Mutating an antibody Fv against a Nitrospirales anti-sigma factor antagonist

The starting design was an antibody Fv that sat across a patch of loops and helices on an anti-sigma factor antagonist from Nitrospirales. All structures and binding effects described here were predicted by a model, and experiments might tell a different story.

Target: MLAVREHSQHNTKILDLSGCFDANSKLGLEVAILGAKEMGCQHIILNFSDISWIDSLGLGQLFLWYHKMRPHHVHLSIVSPQPTVKDLLESTHLSEIVPIYQSENEALEAHLQSPSS

Starting design: VH: EVQLQESGPSLVKPSQTLSLTCSVTGDSITSDDFSWIRKFPGNKLEYMGYINFIGRAHYHPSLKSRISITRDTSKNQYYLQLNSVTTEDTATYYCASGDSAVWGAGTTVTVSS VL: DIVLTQSPATLSVTPGDSVSLSCRASQSVKKLLHWYQQKSHESPRLLIKYADELDSGIPSRFSGSGSGTDFTLSINSVETEDFGMYFCQQIRYTPFTFGGGTKLEIK

Modelled complex:
Amino acid sequence: MLAVREHSQHNTKILDLSGCFDANSKLGLEVAILGAKEMGCQHIILNFSDISWIDSLGLGQLFLWYHKMRPHHVHLSIVSPQPTVKDLLESTHLSEIVPIYQSENEALEAHLQSPSS
Amino acid sequence: EVQLQESGPSLVKPSQTLSLTCSVTGDSITSDDFSWIRKFPGNKLEYMGYINFIGRAHYHPSLKSRISITRDTSKNQYYLQLNSVTTEDTATYYCASGDSAVWGAGTTVTVSS
Amino acid sequence: DIVLTQSPATLSVTPGDSVSLSCRASQSVKKLLHWYQQKSHESPRLLIKYADELDSGIPSRFSGSGSGTDFTLSINSVETEDFGMYFCQQIRYTPFTFGGGTKLEIK
């Protein structure tokens, strides 16, 4: 099961995820992402350091949330994926639409340097 | 609902290649990851590796030089090859779903002259 | 590789006893640890997910606890069908290693 813990820094919500990112992850992730949007966050960081495994349904949810958040100018990024998970995210081209960083600080710095939309 | 069944030889000679098949029913092998796990005499379990839903395999480092995990999506099967076997490869071999919630019945392979 | 050390190696009990089985990890796996039961001539069966979540259909006499490096599987009032092997598995980092097992046997 995907565990989601939240913390915030300025207009960025950081979601600490853990476990398997699969069909059972859908509702917990949805609540957290929509909650961040409703609070007016412009950036959501998905911390993948404790995600050990992703299936096709889990991956589909990441593509779905990218597309759902784009019209609201809410940016998603992924930090600290394990090597096997990072390889999957790159091979499926998710990394081309959701940036991957090594750390939360790198993601925060990249977002702060982005122009206002 | 998802069911896994191993098949292959029960006896393999040292230095040969062990080849096993896992037949998957009730789900597509393109929707999940699938693994090979073995249990040695003495009840020690070893996670050998897995093939992910896009068909890329990941292996235990100690086996990486002689293991191959592949699949055939048209048959909904995935495969284990273990090269250059020794008597220390004698074990019961299991296929399992990616979350290890579903296991096959297991197939015992003896490596002996 | 993360090493999981299970203790005791063998636990001899009478039906009705309550028992605890230990699993210790060589580094933190947080709550990313599963427990399995394997009876003679059967495949392993998932009992506990994520250290403390009972899998569907598992009797409530089974419970799990722990986080980080120290984990416990507890069986309240052991029944005759509970005898067999018990394994822990960490799922934080590949390879997803198993413990050496604890044999639960009748006294």

Residues are numbered sequentially along each chain, not by an antibody scheme. VH F53 and I54 lay against a largely hydrophobic surface formed by target L59, L88 and T92, while VH D32, D33 and D99 flanked target W53. Salt bridges joined VH R56 to target D87, and VL K30 and R92 to target D50. This design was the first reference, meaning the best design so far, from which each variant was made and against which it was judged.

The first variant combined VH I54F and H58Y with VL Y50F and R92K, and its predicted effect was strongly negative. It could not be placed reliably on the target, so its contacts were unknown. Phenylalanine may have been too bulky where VH I54 had met target L88 and T92, and VL Y50F removed a hydroxyl suited to bonding with the backbone of target M1 and C20.

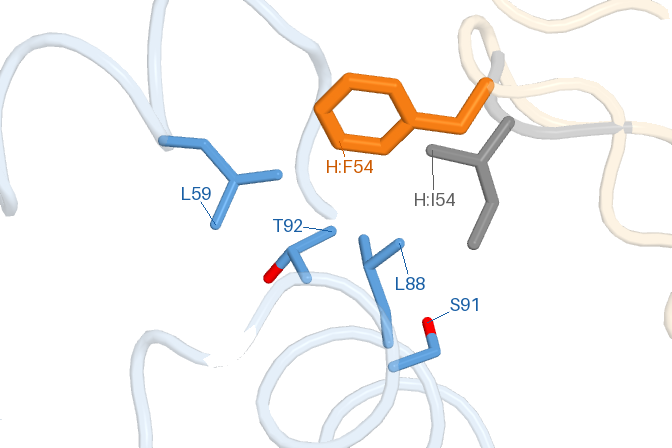
VH I54F beside target L59, L88, S91 and T92, with the old side chain gray, the new one orange and the target's residues blue. Each close-up shows one of several predicted models, with close polar atoms joined by dashes; the description keeps to bonds found in a majority of the models.

VH F53W and G98N, together with VL Y50R and Y93E, were predicted to diminish binding sharply. Again no dependable structure emerged. VH F53 had rested against target D55, S56, L59 and L88, where a larger ring might not fit, although any of the mutations could have contributed.

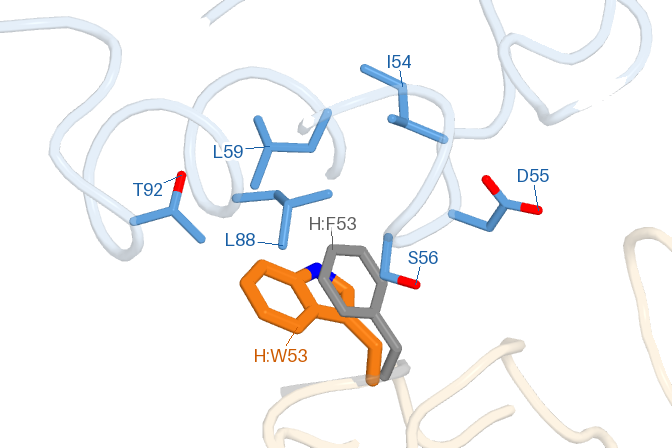
VH F53W, overlaid on the reference pose, near target S56, L59 and L88.

A variant carrying VH N52T and R56K with VL Y50F and Y93F was expected to reduce affinity. Its placement was uncertain, leaving the cause open. Like the first variant, it lacked the VL Y50 hydroxyl, but that mutation was not tested alone.

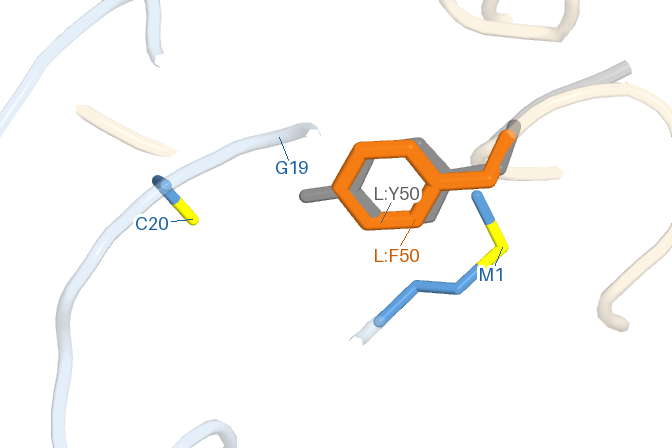
VL Y50F beside target M1, G19 and C20.

For VH S31E, Y50R and R56K with VL R92D, the predicted effect was negative, and the binding mode was unresolved. VL R92D put an acid where arginine had paired with target D50, so charge repulsion was a plausible contributor.

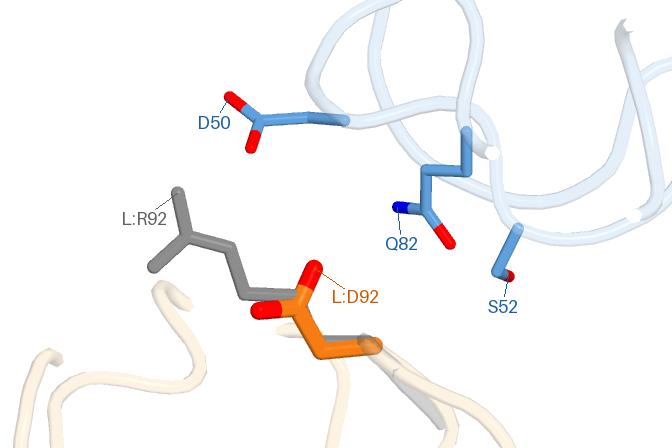
VL R92D, overlaid on the reference pose, near target D50, S52 and Q82.

VH D32N, R56K and H58Y with VL Y93K were predicted to boost binding, and this variant became the reference. VH D32N removed a negative charge close to target D55. VH K56 kept the salt bridge to target D87, and VH Y58 added a hydrogen bond to that residue while staying against target T84. Together these changes may have outweighed the loss of hydrogen bonds from VH 56 to target S91 and from VH D33 to target W53, and a looser contact between VL 93 and target Q82.

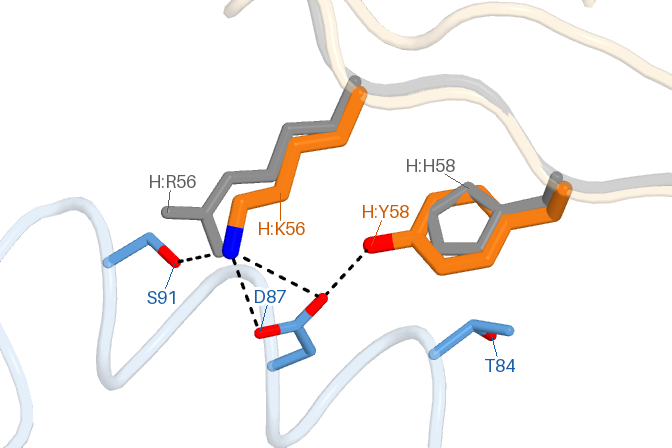
VH R56K and H58Y beside target T84, D87 and S91.

Adding VH S31R, D33T and G98M was expected to enhance affinity greatly, and all three were carried forward. VH M98 lay against target W53, which glycine had only grazed, and flexible, nonpolar methionine suits an indole ring. VH R31 gained a further backbone hydrogen bond with target S56. VH T33 made little contact but removed another acid from an acidic neighbourhood. The individual contributions could not be separated, and VH D99 now sat near the like charges of target D22 and D55.

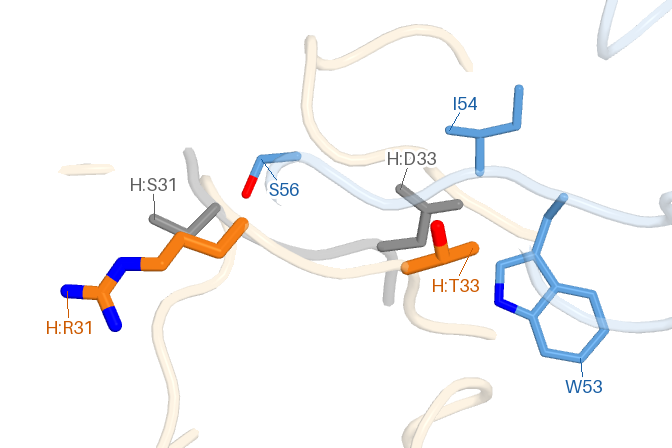
VH S31R and D33T beside target W53, I54 and S56.

VH T33D, K56D and Y58F with VL L32I had a strongly negative predicted effect, and no trustworthy complex was obtained. In the reference, VH K56 had bonded to both target D87 and S91, so an aspartate there probably turned attraction into repulsion. The variant also restored the acid at VH 33, removed the VH Y58 hydroxyl and reshaped a VL side chain that had touched target S18 and D50.

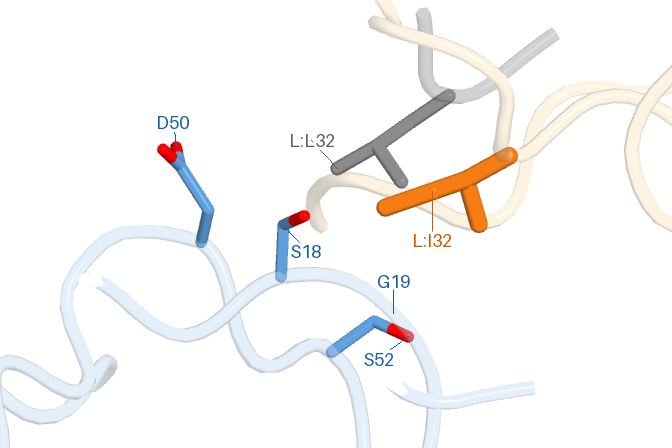
VL L32I beside target S18, G19, D50 and S52.

The single mutation VH T33N was predicted to boost binding and gave the next reference. Threonine had merely brushed target W53 and I54, whereas asparagine hydrogen-bonded to the backbone of target I54. Its neutral amide apparently supplied the right reach without adding charge. Nearby, VH D99 gained a hydrogen bond to target W53, although VL contacts with target S18 and S52 loosened.

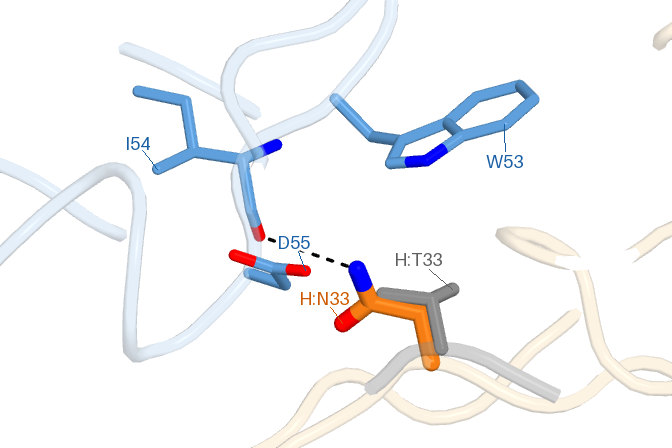
VH T33N beside target W53, I54 and D55.

Combining VH R31W and F53K with VL L32T was expected to reduce affinity severely. The model could not settle on an arrangement. A likely liability was VH F53K, which exchanged the ring lying against target I54, L59 and L88 for a charged group that is costly to bury.

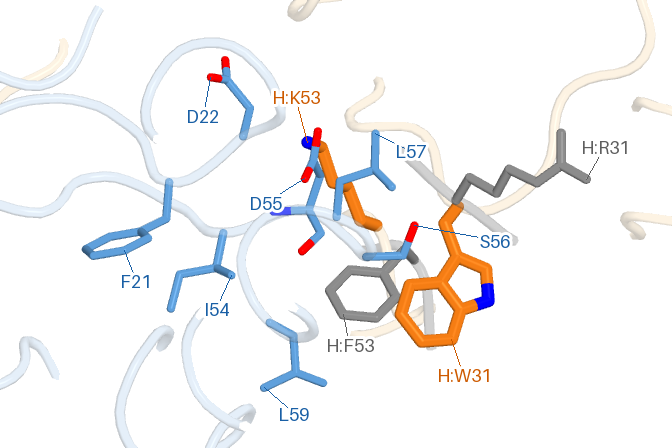
VH F53K and R31W, overlaid on the reference pose, near target I54, D55, S56, L57 and L59.

VH R31I and D99S with VL D55E left predicted binding essentially unchanged and were not retained. VH I31 preserved the backbone bonds to target S56 and also touched target L57, suggesting that arginine was not essential. VH S99 shed the unfavorable charge and bonded to target D55, but lost the bond to target W53, perhaps an even trade. VL 55 made no lasting target contact in either form.

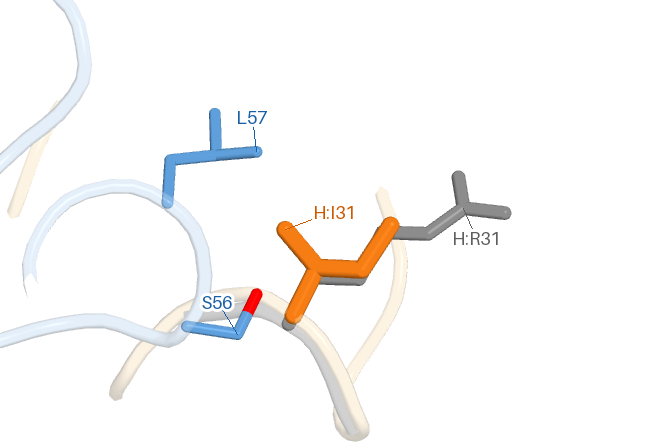
VH R31I beside target S56 and L57.

The predicted effect of VH R31S, N52H and Y58H with VL F96L was strongly negative. VH S31 kept the backbone bonds, and VH H52 came to rest against target L88. However, VL L96 gave up the contact phenylalanine had made with target W53 and scarcely reached target S52. VH 58 lost its hydrogen bond to target D87, VH D99 lost its bond to target W53, and VH F53 drew away from target I54. A poorer fit around target W53 and I54 may have outweighed the new contacts.

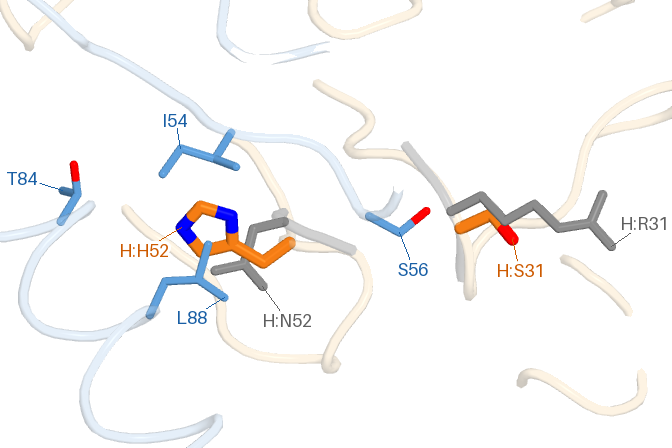
VH R31S and N52H beside target I54, S56, T84 and L88.

VH N33D, Y58S and D99N were together predicted to diminish binding greatly. VH D33 lost the bond to the target I54 backbone, VH S58 was too short to do more than graze target T84, and VH N99 no longer bonded to target W53. VH F53 again parted from target I54. Relieving repulsion at VH 99 apparently did not compensate.

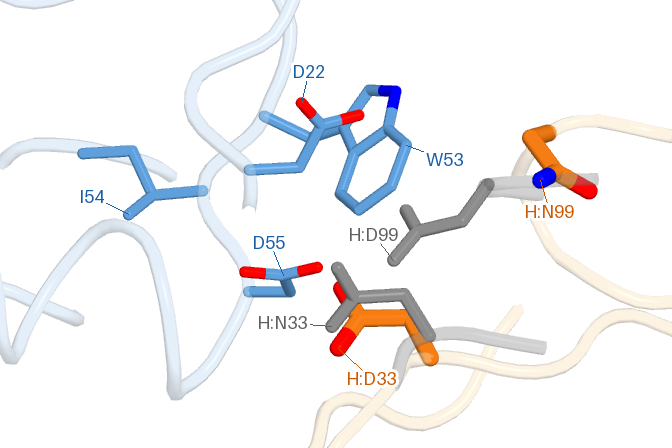
VH D99N and N33D beside target D22, W53, I54 and D55.

On its own, VH Y58H had a neutral predicted effect, and tyrosine was kept. Histidine held the contact with target T84 without the hydrogen bond to target D87. That bond therefore seemed dispensable, and this mutation alone was unlikely to explain the large drop in the earlier variant containing it.

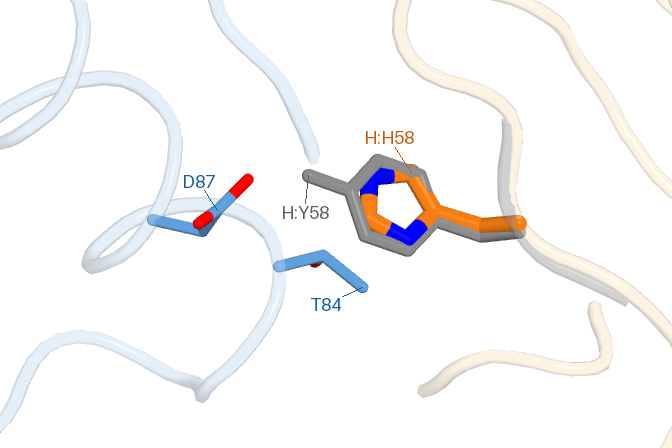
VH Y58H beside target T84 and D87.

VH Y50F and D99A with VL K30L and Y50L were expected to leave affinity about the same, so the reference stood. VH F50 sat closer to target T84, and VH A99 gave up both the repulsion and the contacts of aspartate. VL L30 and L50 still touched target D50 and M1, respectively, without the former salt bridge and hydrogen bond. Those polar links were either minor or offset by gains elsewhere.

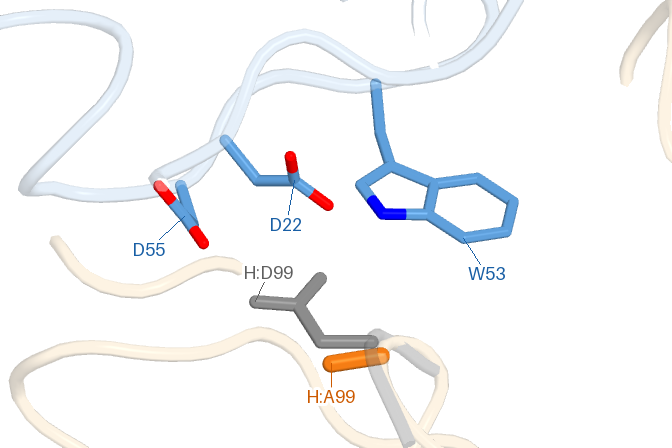
VH D99A beside target D22, W53 and D55.

VH I54Y alone was predicted to diminish binding. Isoleucine had fitted against target L88 and T92, whereas tyrosine left L88 for S91 and T92, and VH K56 lost its hydrogen bond to target S91. The site appeared to prefer a compact aliphatic side chain, consistent with the earlier variant containing VH I54F.

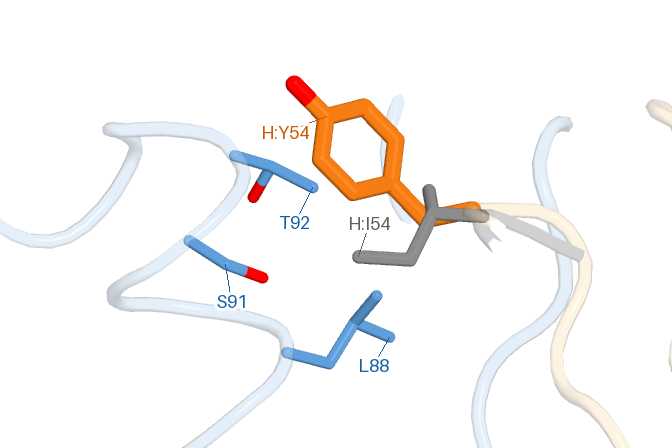
VH I54Y beside target L88, S91 and T92.

The best design overall was thus the reference established by VH T33N. It differed from the start by VH S31R, D32N, D33N, R56K, H58Y and G98M and VL Y93K, had a confidently modelled interface, and was predicted to bind far better.

Final design: VH: EVQLQESGPSLVKPSQTLSLTCSVTGDSITRNNFSWIRKFPGNKLEYMGYINFIGKAYYHPSLKSRISITRDTSKNQYYLQLNSVTTEDTATYYCASMDSAVWGAGTTVTVSS VL: DIVLTQSPATLSVTPGDSVSLSCRASQSVKKLLHWYQQKSHESPRLLIKYADELDSGIPSRFSGSGSGTDFTLSINSVETEDFGMYFCQQIRKTPFTFGGGTKLEIK

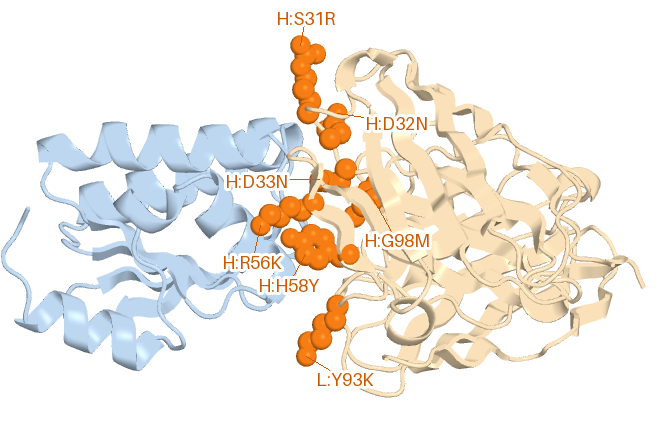
The final complex, with the target pale blue, the binder pale orange and side chains that differ from the start as orange spheres.

Taken together, the predictions favored a hydrophobic core, with phenylalanine at VH 53 and isoleucine at VH 54 against target L59, L88 and T92, and with VH M98 and VL F96 against target W53. Around it they favored a neutral amide at VH 33 for the target I54 backbone, positive charges at VH 56 and VL 92 facing target D87 and D50, and tyrosine or histidine at VH 58 against target T84. VH 31, which bonded through its backbone, appeared more tolerant, as did VH 99 and VL 30. The clearest single change to avoid was tyrosine at VH 54. Evidence from combined mutations also argued against acids at VH 32, 33 and 56 or VL 92, a charged or larger residue at VH 53, and smaller side chains such as serine at VH 58 or leucine at VL 96.